The target is a DUF1801 domain-containing protein.

Target sequence: MRSSAETVEDYLAELDDDRRDAIEEVRDVIVANLPEGFVETMNWGMIAYEVPLATFPDTYNGQPLMLAALASQKRHMAVYLSAIYADPELDEWFRSDYSATGKRMDIGKSCVRFTSLDDLPLDLVGEAIAKVSVNEFIDLYGRR

Starting minibinder sequence: QTEEEEEQEEEDEEINEELLEQFEAGLAKMDPSDALIDVGMLISHHASVGGKVSEKLLLHVISVAKEAGETEFYDEFSALYEKQKAENQ

This is the structural model for those sequences.
């Protein structure tokens, strides 16, 4: 079931201690690297980092363009990194650098699943978040 | 046909195949609700940036959402399905 929390703080309060500690640490890295113009909110039952509809309203499905999302799920935690989604060079860079850490990789399309922070390279996540400014993200990935 | 249009069609096909594979693998290994969350968010993102989501993938996630009682997913993907279908006229 998707979380019904309307604030990030309420979402964090729902989590068991171990999951909350891990999600907070990833959240801190994302927030520290988040380019100006993206906002943190709750969407899809997750912590989401989005271009506000007030800034760019013309999306096909009415949802804000999403840079990233962060969630604790039943059997794992997940970081969604949409900025590398449509750019093969960023995708190759992220996968190559992740692989070079020797950590366990459970990567789908623009999604990193992990069960322990030991498996998530936090510095690489921060780099991925900072990779594309809000204007670049809109220009490259926004619907005309 | 422009280079940009050809590149988008190829990206859509590749992405739809990967998402379908990811969804089916997820259904084999996790709760349907968690599998829907993983893929549903990615489907919504792909759609938000103007990507086309295949009918096969949409009907599959709609069916699973209905069976799992995931009403918000069911409503969201049904609306996307109908919007894309109307535009194919």
């Amino acid at each position: 079931m998707r979380s019904s929390a309307e604030t990030v703080e309420d979402y964090l309060a729902e989590l068991d201690d171990d999951r909350r500690d891990a999600i907070e640490e990833v959240r801190d890295v994302i927030v520290a690297n988040l380019p100006e113009g993206f906002v943190e909110t709750m969407n899809w039952g997750m912590i989401a980092y989005e271009v506000p509809l007030a800034t760019f309203p013309d999306t096909y499905n009415g949802q804000p363009l999403m840079l990233a999302a962060l969630a604790s799920q039943k059997r794992h935690m997940a970081v969604y990194l949409s900025a590398i989604y449509a750019d093969p060079e960023l995708d190759e860079w992220f996968r190559s650098d992740y692989s070079a850490t020797g950590k366990r990789m459970d990567i789908g399309k623009s999604c990193v699943r992990f069960t322990s922070l030991d498996d998530l390279p936090l510095d690489l996540v921060g780099e991925a978040i900072a990779k594309v400014s809000v204007n670049e993200f809109i220009d490259l990935y926004g619907r005309r | 046909q422009t280079e940009e249009e050809e590149e988008q069609e190829e990206e859509d096909e590749e992405i739809n195949e990967e998402l379908l594979e990811q969804f089916e693998a997820g259904l084999a290994k996790m709760d349907p609700s968690d599998a829907l969350i993983d893929v549903g968010m990615l489907i919504s993102h792909h759609a938000s940036v103007g990507g086309k989501v295949s009918e096969k993938l949409l009907l599959h996630v709609i069916s699973v959402a209905k069976e799992a009682g995931e009403t918000e997913f069911y409503d969201e993907f049904s609306a996307l399905y109908e919007k894309q279908k109307a535009e194919n006229q």

Nothing here is measured; all structures and binding effects are computational predictions.

## Trial 1: Glu76 and Gln84

Do threonine in place of Glu76 and tyrosine in place of Gln84, both in the binder's helix 4, damage binding? They don't; predicted binding is stable, and the starting design remains the current lead.

Thr76 still rests against the target's Trp44 but has no charge to pair with target Arg2. Binder Glu70 picks up a salt bridge to that arginine, which may compensate. Tyr84 meets target Tyr60, as the glutamine does.

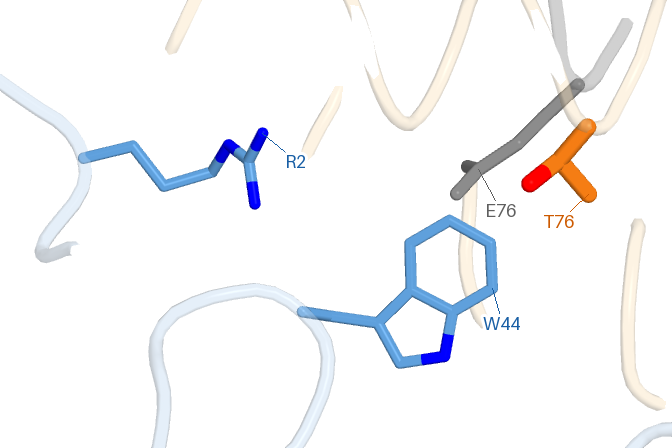
Threonine (orange) in place of Glu76 (gray), with target Arg2 and Trp44 in blue. Each close-up shows one of several predicted models, with close polar atoms joined by dashes; only those that persist from model to model count as bonds in the text.

## Trial 2: Gln22, Met41 and Leu42

Might threonine in place of Gln22, phenylalanine in place of Met41 and tryptophan in place of Leu42 weaken binding? No; similar binding is expected, and the lead is unchanged.

In helix 2, Phe41 occupies much the same hydrophobic patch as methionine, keeping target Met46, Met66 and Tyr80 while trading Trp44 for Ala69. Where Leu42 only grazes the target, tryptophan reaches its Ser82 and Tyr85 and hydrogen-bonds to its Ser110 backbone. Position 22, in helix 1, stays peripheral. The contacts don't explain why this adds no benefit.

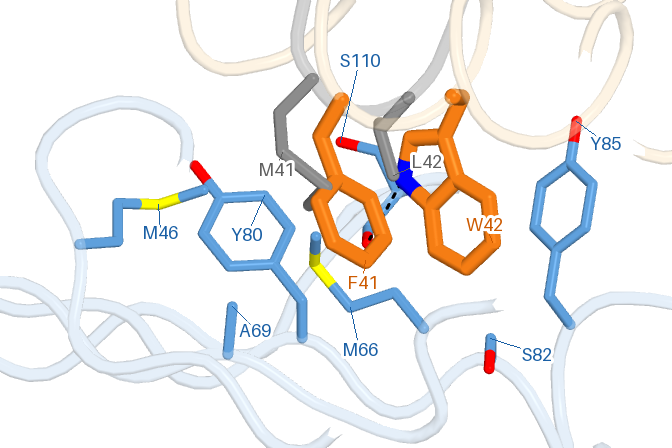
Phenylalanine in place of Met41 and tryptophan in place of Leu42, with target Met46, Met66, Tyr80, Tyr85 and Ser110.

## Trial 3: Ala47, Glu72 and Lys83

Would you expect valine in place of Ala47, serine in place of Glu72 and arginine in place of Lys83 to push affinity up or down? Neither, the prediction suggests, so none is kept.

Val47 preserves helix 2's contact with target Asn61. In helix 4, Ser72 replaces a salt bridge to target Arg2 with a hydrogen bond, and Arg83 and Leu80 loosen their hold on target Tyr60. A new salt bridge from binder Lys29 to target Asp106 may offset these losses.

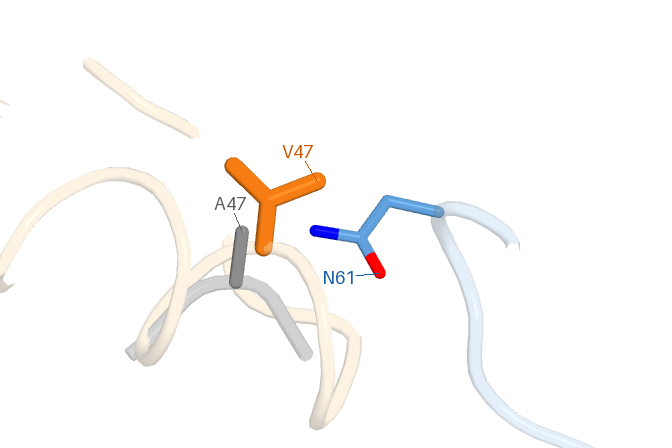
Valine in place of Ala47, with target Asn61.

## Trial 4: Leu80 and Glu87

Should a variant with methionine in place of Leu80 and arginine in place of Glu87 bind worse than the current lead? No, it is predicted to bind about as well, and the lead stands.

Both original residues lie against target Tyr60, with Glu87 also hydrogen-bonding to it. Neither replacement keeps a lasting contact, and binder Lys83 lets go too. This end of helix 4 seems to contribute little.

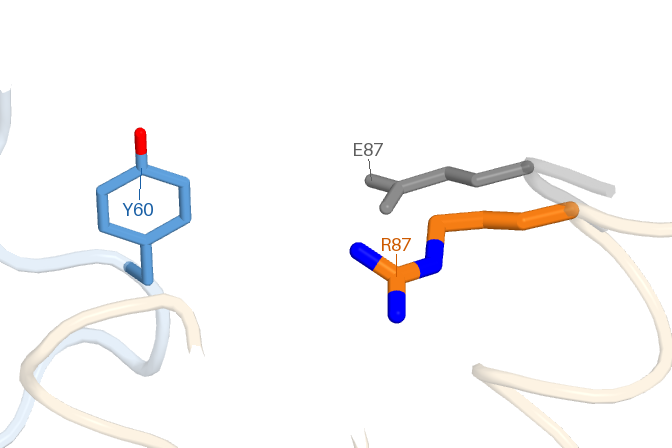
Arginine in place of Glu87, with target Tyr60.

## Trial 5: Gly50 and Glu87

Is serine in place of Gly50, together with glutamine in place of Glu87, a gain, a loss or neutral for binding? Neutral, as computed, and neither is carried forward.

Loop position 50 stays at the fringe of the interface. Gln87 gives up glutamate's hydrogen bond and packing with target Tyr60, again suggesting that these are dispensable, although new links from binder Gln22 and Lys29 to the target could mask a cost.

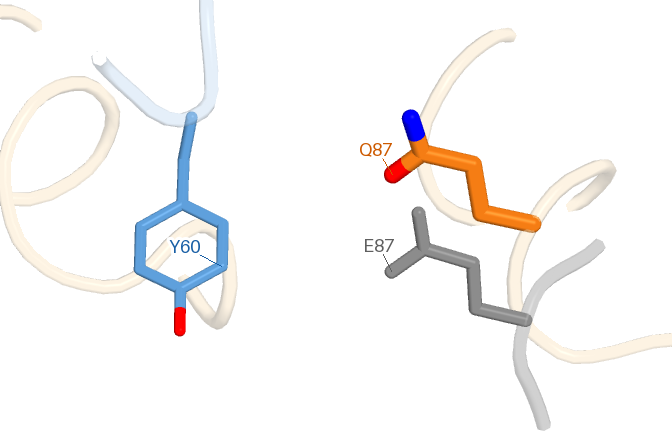
Glutamine in place of Glu87, with target Tyr60.

## Trial 6: Glu76 and Gln84 again

Does binding suffer with isoleucine in place of Glu76 and tyrosine in place of Gln84? It doesn't; modelled binding holds steady, and the lead is retained.

Like threonine, isoleucine keeps the contact with target Trp44 and forfeits the salt bridge to target Arg2, while Tyr84 maintains contact with target Tyr60. Position 76 apparently does not require a negative charge.

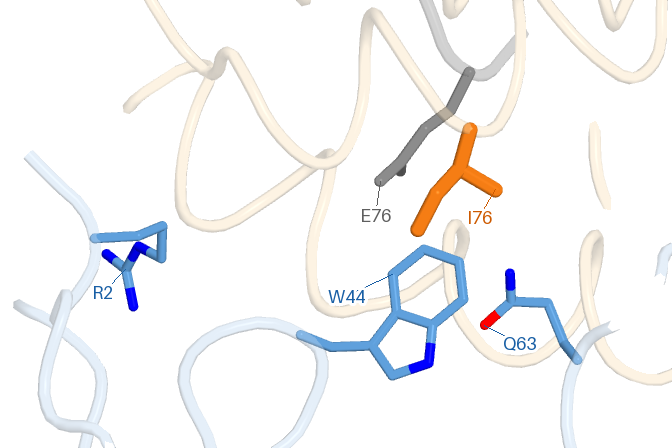
Isoleucine in place of Glu76, with target Arg2, Trp44 and Gln63.

## Trial 7: Phe77 and Glu87

Might a variant with glutamine in place of both Phe77 and Glu87 bind more poorly? Yes, poorer binding is expected, and it is set aside.

These helix 4 positions lose their contacts with target Trp44 and Tyr60 respectively, and binder Ala47 and Lys83 also lose packing. Since Gln87 is tolerated in trial 5, suspicion falls on position 77, where a polar amide is probably a poor substitute for an aromatic ring beside tryptophan.

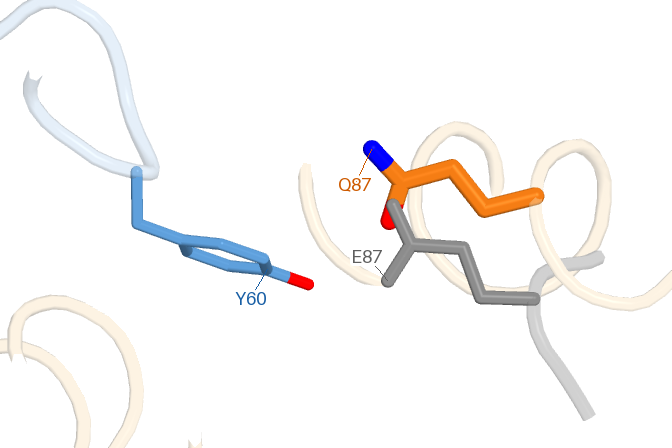
Glutamine in place of Glu87, with target Tyr60.

## Trial 8: Met41 and His46

Which way do phenylalanine in place of Met41 and methionine in place of His46 move affinity? In neither direction, by prediction, so the lead stays.

Phe41 keeps target Met66 and Tyr80 but exchanges Trp44 and Met46 for Ala68, Ala69 and Ser82. As in trial 2, the patch seems to accept either large nonpolar side chain. Further along helix 2, neither residue at position 46 engages the target consistently.

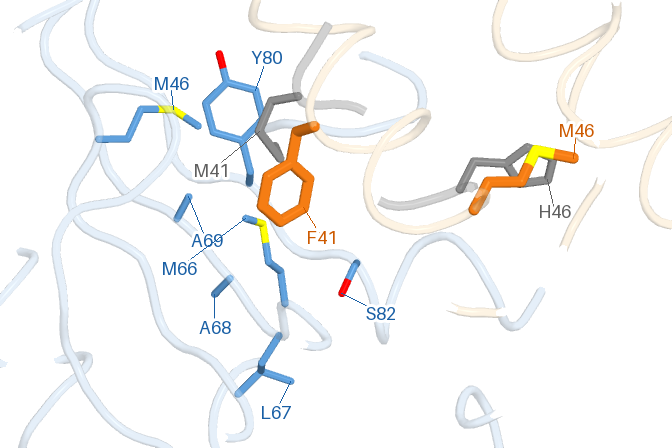
Phenylalanine in place of Met41 and methionine in place of His46, with target Met66, Ala68, Ala69, Tyr80 and Ser82.

## Trial 9: Ser44, Phe73 and Glu76

Should leucine in place of Ser44, aspartate in place of Phe73 and tryptophan in place of Glu76 leave binding worse than the current lead's? No, it is computed to be about the same, and none is adopted.

In helix 2, Leu44 loses serine's hydrogen bonds to target Asn61. Asp73 gives up aromatic packing on target Trp44 but forms a salt bridge with target Arg2, which binder positions 72 and 76 no longer do. Trp76 lies against target Trp44, so the exchanges may balance.

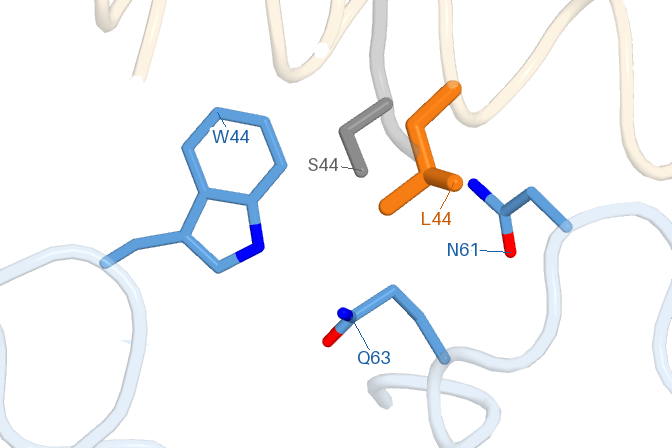
Leucine in place of Ser44, with target Trp44, Asn61 and Gln63.

## Trial 10: Glu18, His46 and Glu87

Would you call tyrosine in place of Glu18, aspartate in place of His46 and leucine in place of Glu87 a gain, a loss or neutral? A predicted loss, so all are dropped.

In the lead, Glu18 of helix 1 brushes target Lys109, His46 has no regular partner, and Glu87 meets target Tyr60. The variant cannot be placed reliably on the target, so contacts cannot explain the loss or single out a substitution.

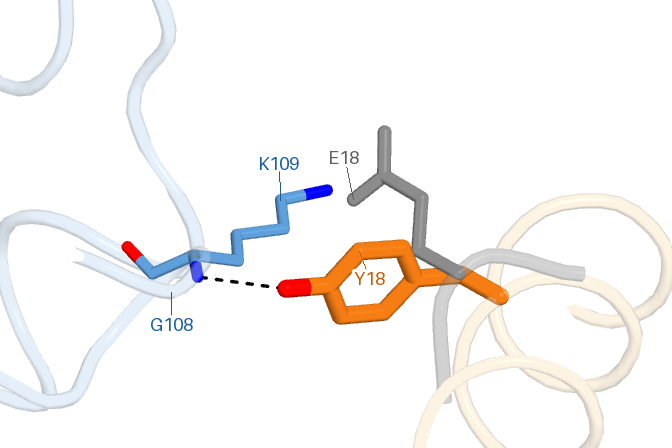
Tyrosine in place of Glu18, with target Gly108 and Lys109.

## Trial 11: Gly40, Met41 and His45

Do leucine in place of Gly40, arginine in place of Met41 and methionine in place of His45 damage binding? They do; predicted binding suffers severely, and the variant is discarded.

In the lead's helix 2, Met41 sits among target Trp44, Met46, Met66 and Tyr80, while Gly40 and His45 make only glancing contacts. No trustworthy bound arrangement emerges for the variant. Burying arginine's charge in that nonpolar patch is a plausible cause, but added bulk at 40 or the missing histidine could also matter.

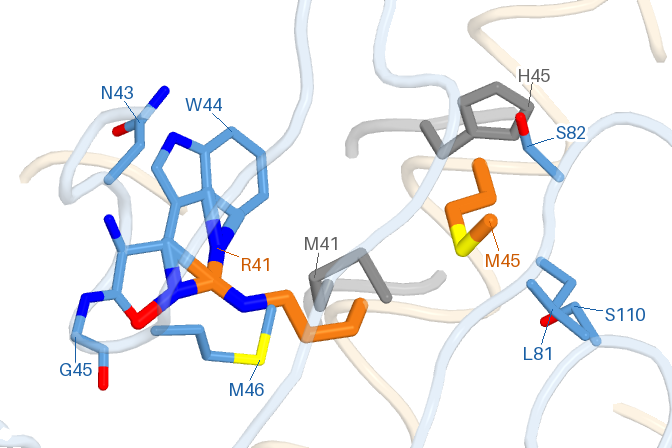
Arginine in place of Met41 and methionine in place of His45, with target Trp44, Met46, Ser82 and Ser110.

## Trial 12: Val49 and Phe73

Might methionine in place of both Val49 and Phe73 make for poorer binding? No; better binding is expected, and this variant becomes the current lead.

At the end of helix 2, Met49 keeps valine's contact with target Tyr141 and also reaches target Tyr85. Met73 stays against target Trp44 but leaves Arg2. A long, flexible methionine fits well against aromatic rings, which may help at either site; their contributions are not separated.

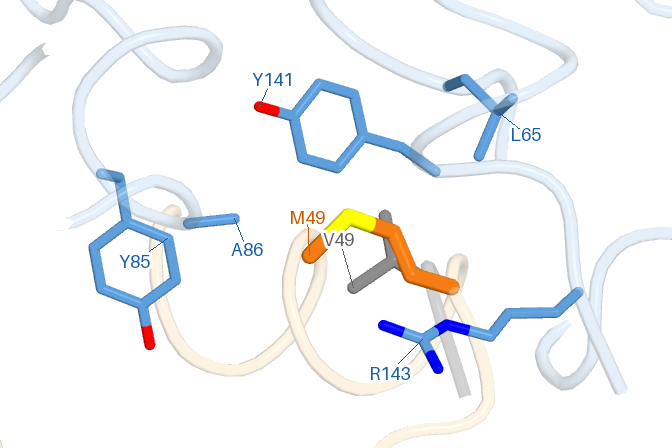
Methionine in place of Val49, with target Leu65, Tyr85 and Tyr141.

## Trial 13: Asp31 and Glu72

In your view, do glutamate in place of Asp31 and glutamine in place of Glu72 raise or lower affinity? Predicted affinity hardly moves, so neither is kept.

From its loop, the longer Glu31 forms salt bridges with target Lys74 and Arg75, where aspartate pairs only with Lys74. Meanwhile, Gln72 reduces a salt bridge with target Arg2 to a hydrogen bond. The effects may cancel, or such charge pairs may count for little.

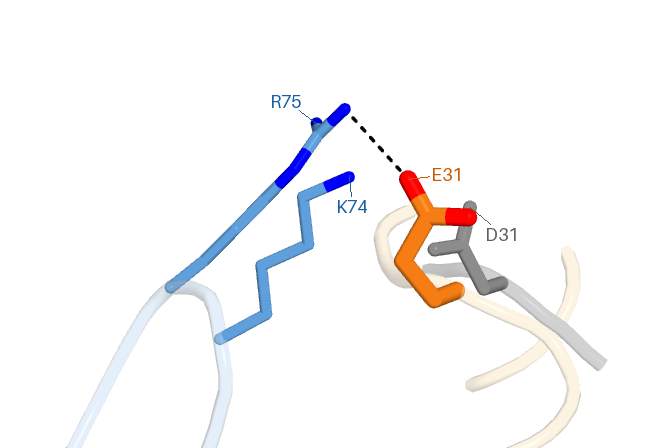
Glutamate in place of Asp31, with target Lys74 and Arg75.

## Trial 14: Ala47 and Ser48

Should a variant with valine in place of Ala47 and glutamine in place of Ser48 bind worse than the current lead? No, it is predicted to bind better, and it takes over as lead.

Ser48, in helix 2, offers a backbone hydrogen bond to target Tyr60. The longer Gln48, whose amide can both donate and accept, hydrogen-bonds to the target backbone at Asp58, Tyr60 and Gly142 and nestles against Thr59, Leu65 and Arg144. Position 47 shifts from target Asn61 to Tyr60. Val47 also appears in the neutral trial 3, so glutamine is the likelier contributor, though it is never tested alone.

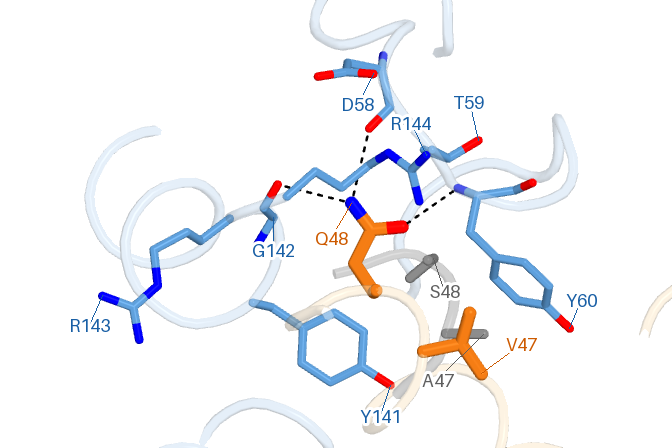
Glutamine in place of Ser48 and valine in place of Ala47, with target Asp58, Thr59, Tyr60, Gly142 and Arg144.

## Trial 15: Leu42, Ser44 and Glu72

Do isoleucine in place of Leu42, proline in place of Ser44 and lysine in place of Glu72 amount to a gain, a loss or neither? A computed gain, and all three enter the current lead.

Ile42 keeps leucine's partners, target Lys109 and Ser110. Pro44 touches target Tyr60 as serine does, although proline often disturbs helices. Lys72 gives up the salt bridge to target Arg2, instead hydrogen-bonding to target Asn43 and lying against Trp44, a ring well suited to lysine's long chain. Binder His45 also gains a hydrogen bond to the target's Met66 backbone. Any of these changes could contribute.

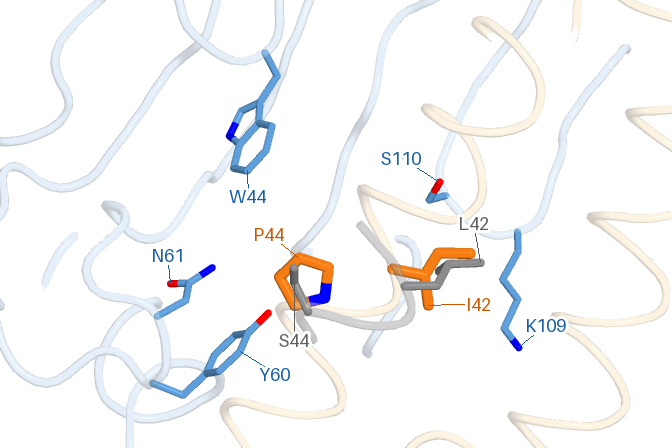
Isoleucine in place of Leu42 and proline in place of Ser44, with target Trp44, Tyr60, Asn61, Lys109 and Ser110.

## Trial 16: Ile37 and Met49

Is binding harmed by arginine in place of Ile37 and isoleucine in place of Met49? It is; modelled binding weakens, and both substitutions are rejected.

Arg37, in helix 2, retains isoleucine's contacts with target Met46 and Tyr80 but brings a positive charge near target Arg2. Ile49 still meets target Tyr141, while neighbouring binder Gln48 shifts from target Gly142 to Tyr141. Repulsion, the disturbed glutamine or both may be responsible.

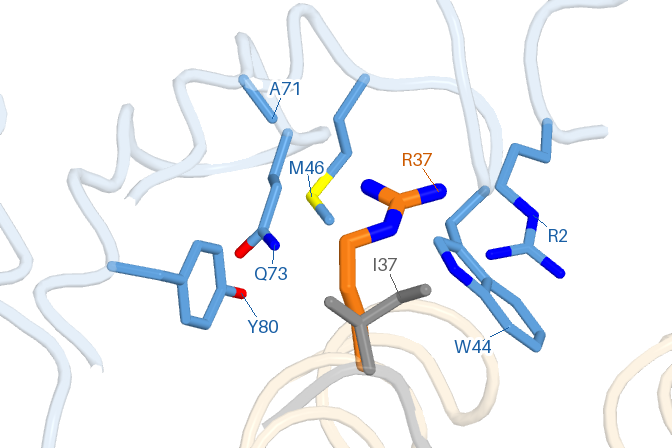
Arginine in place of Ile37, with target Arg2, Trp44, Met46 and Tyr80.

## What the predictions favor

The best design comes from trial 15 and also carries the substitutions from trials 12 and 14. It is predicted to bind far better than the start, with a confidently modelled interface.

Final sequence: QTEEEEEQEEEDEEINEELLEQFEAGLAKMDPSDALIDVGMIIPHHVQMGGKVSEKLLLHVISVAKEAGETKMYDEFSALYEKQKAENQ

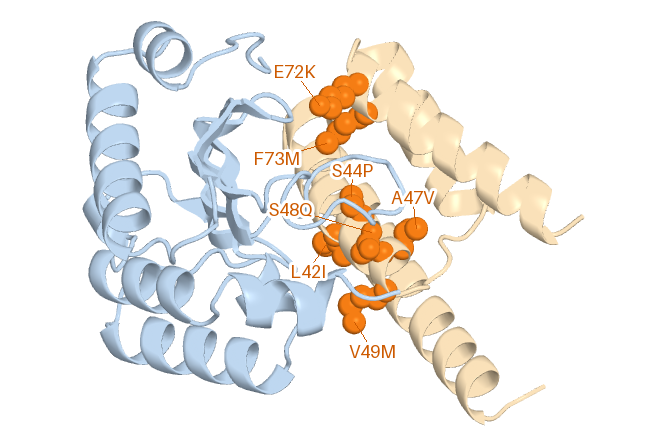
The final complex, with the target pale blue, the binder pale orange and side chains that differ from the start as orange spheres.

The predictions favor an interface built on helix 2. Nonpolar Ile37 and Met41 cover the target's patch around Met46 and Tyr80, and phenylalanine is tolerated at 41. Beside them, binder Asp38 pairs with target Arg113, and His45 supplies hydrogen bonds. Glutamine at 48 reaches the target's backbone, and methionine at 49 meets its Tyr141. Ile42, Pro44 and Val47 add packing, though every retained substitution is supported only as part of a group.

On helix 4, the favored design sets long side chains, Lys72 and Met73, against target Trp44. Individual salt bridges to target Arg2, and contacts from binder positions 80, 83 and 87, appear replaceable.

The predictions caution against arginine at 37 or 41, a polar replacement for Phe77, and the combination of Tyr18, Asp46 and Leu87, with each warning drawn from a variant carrying several substitutions.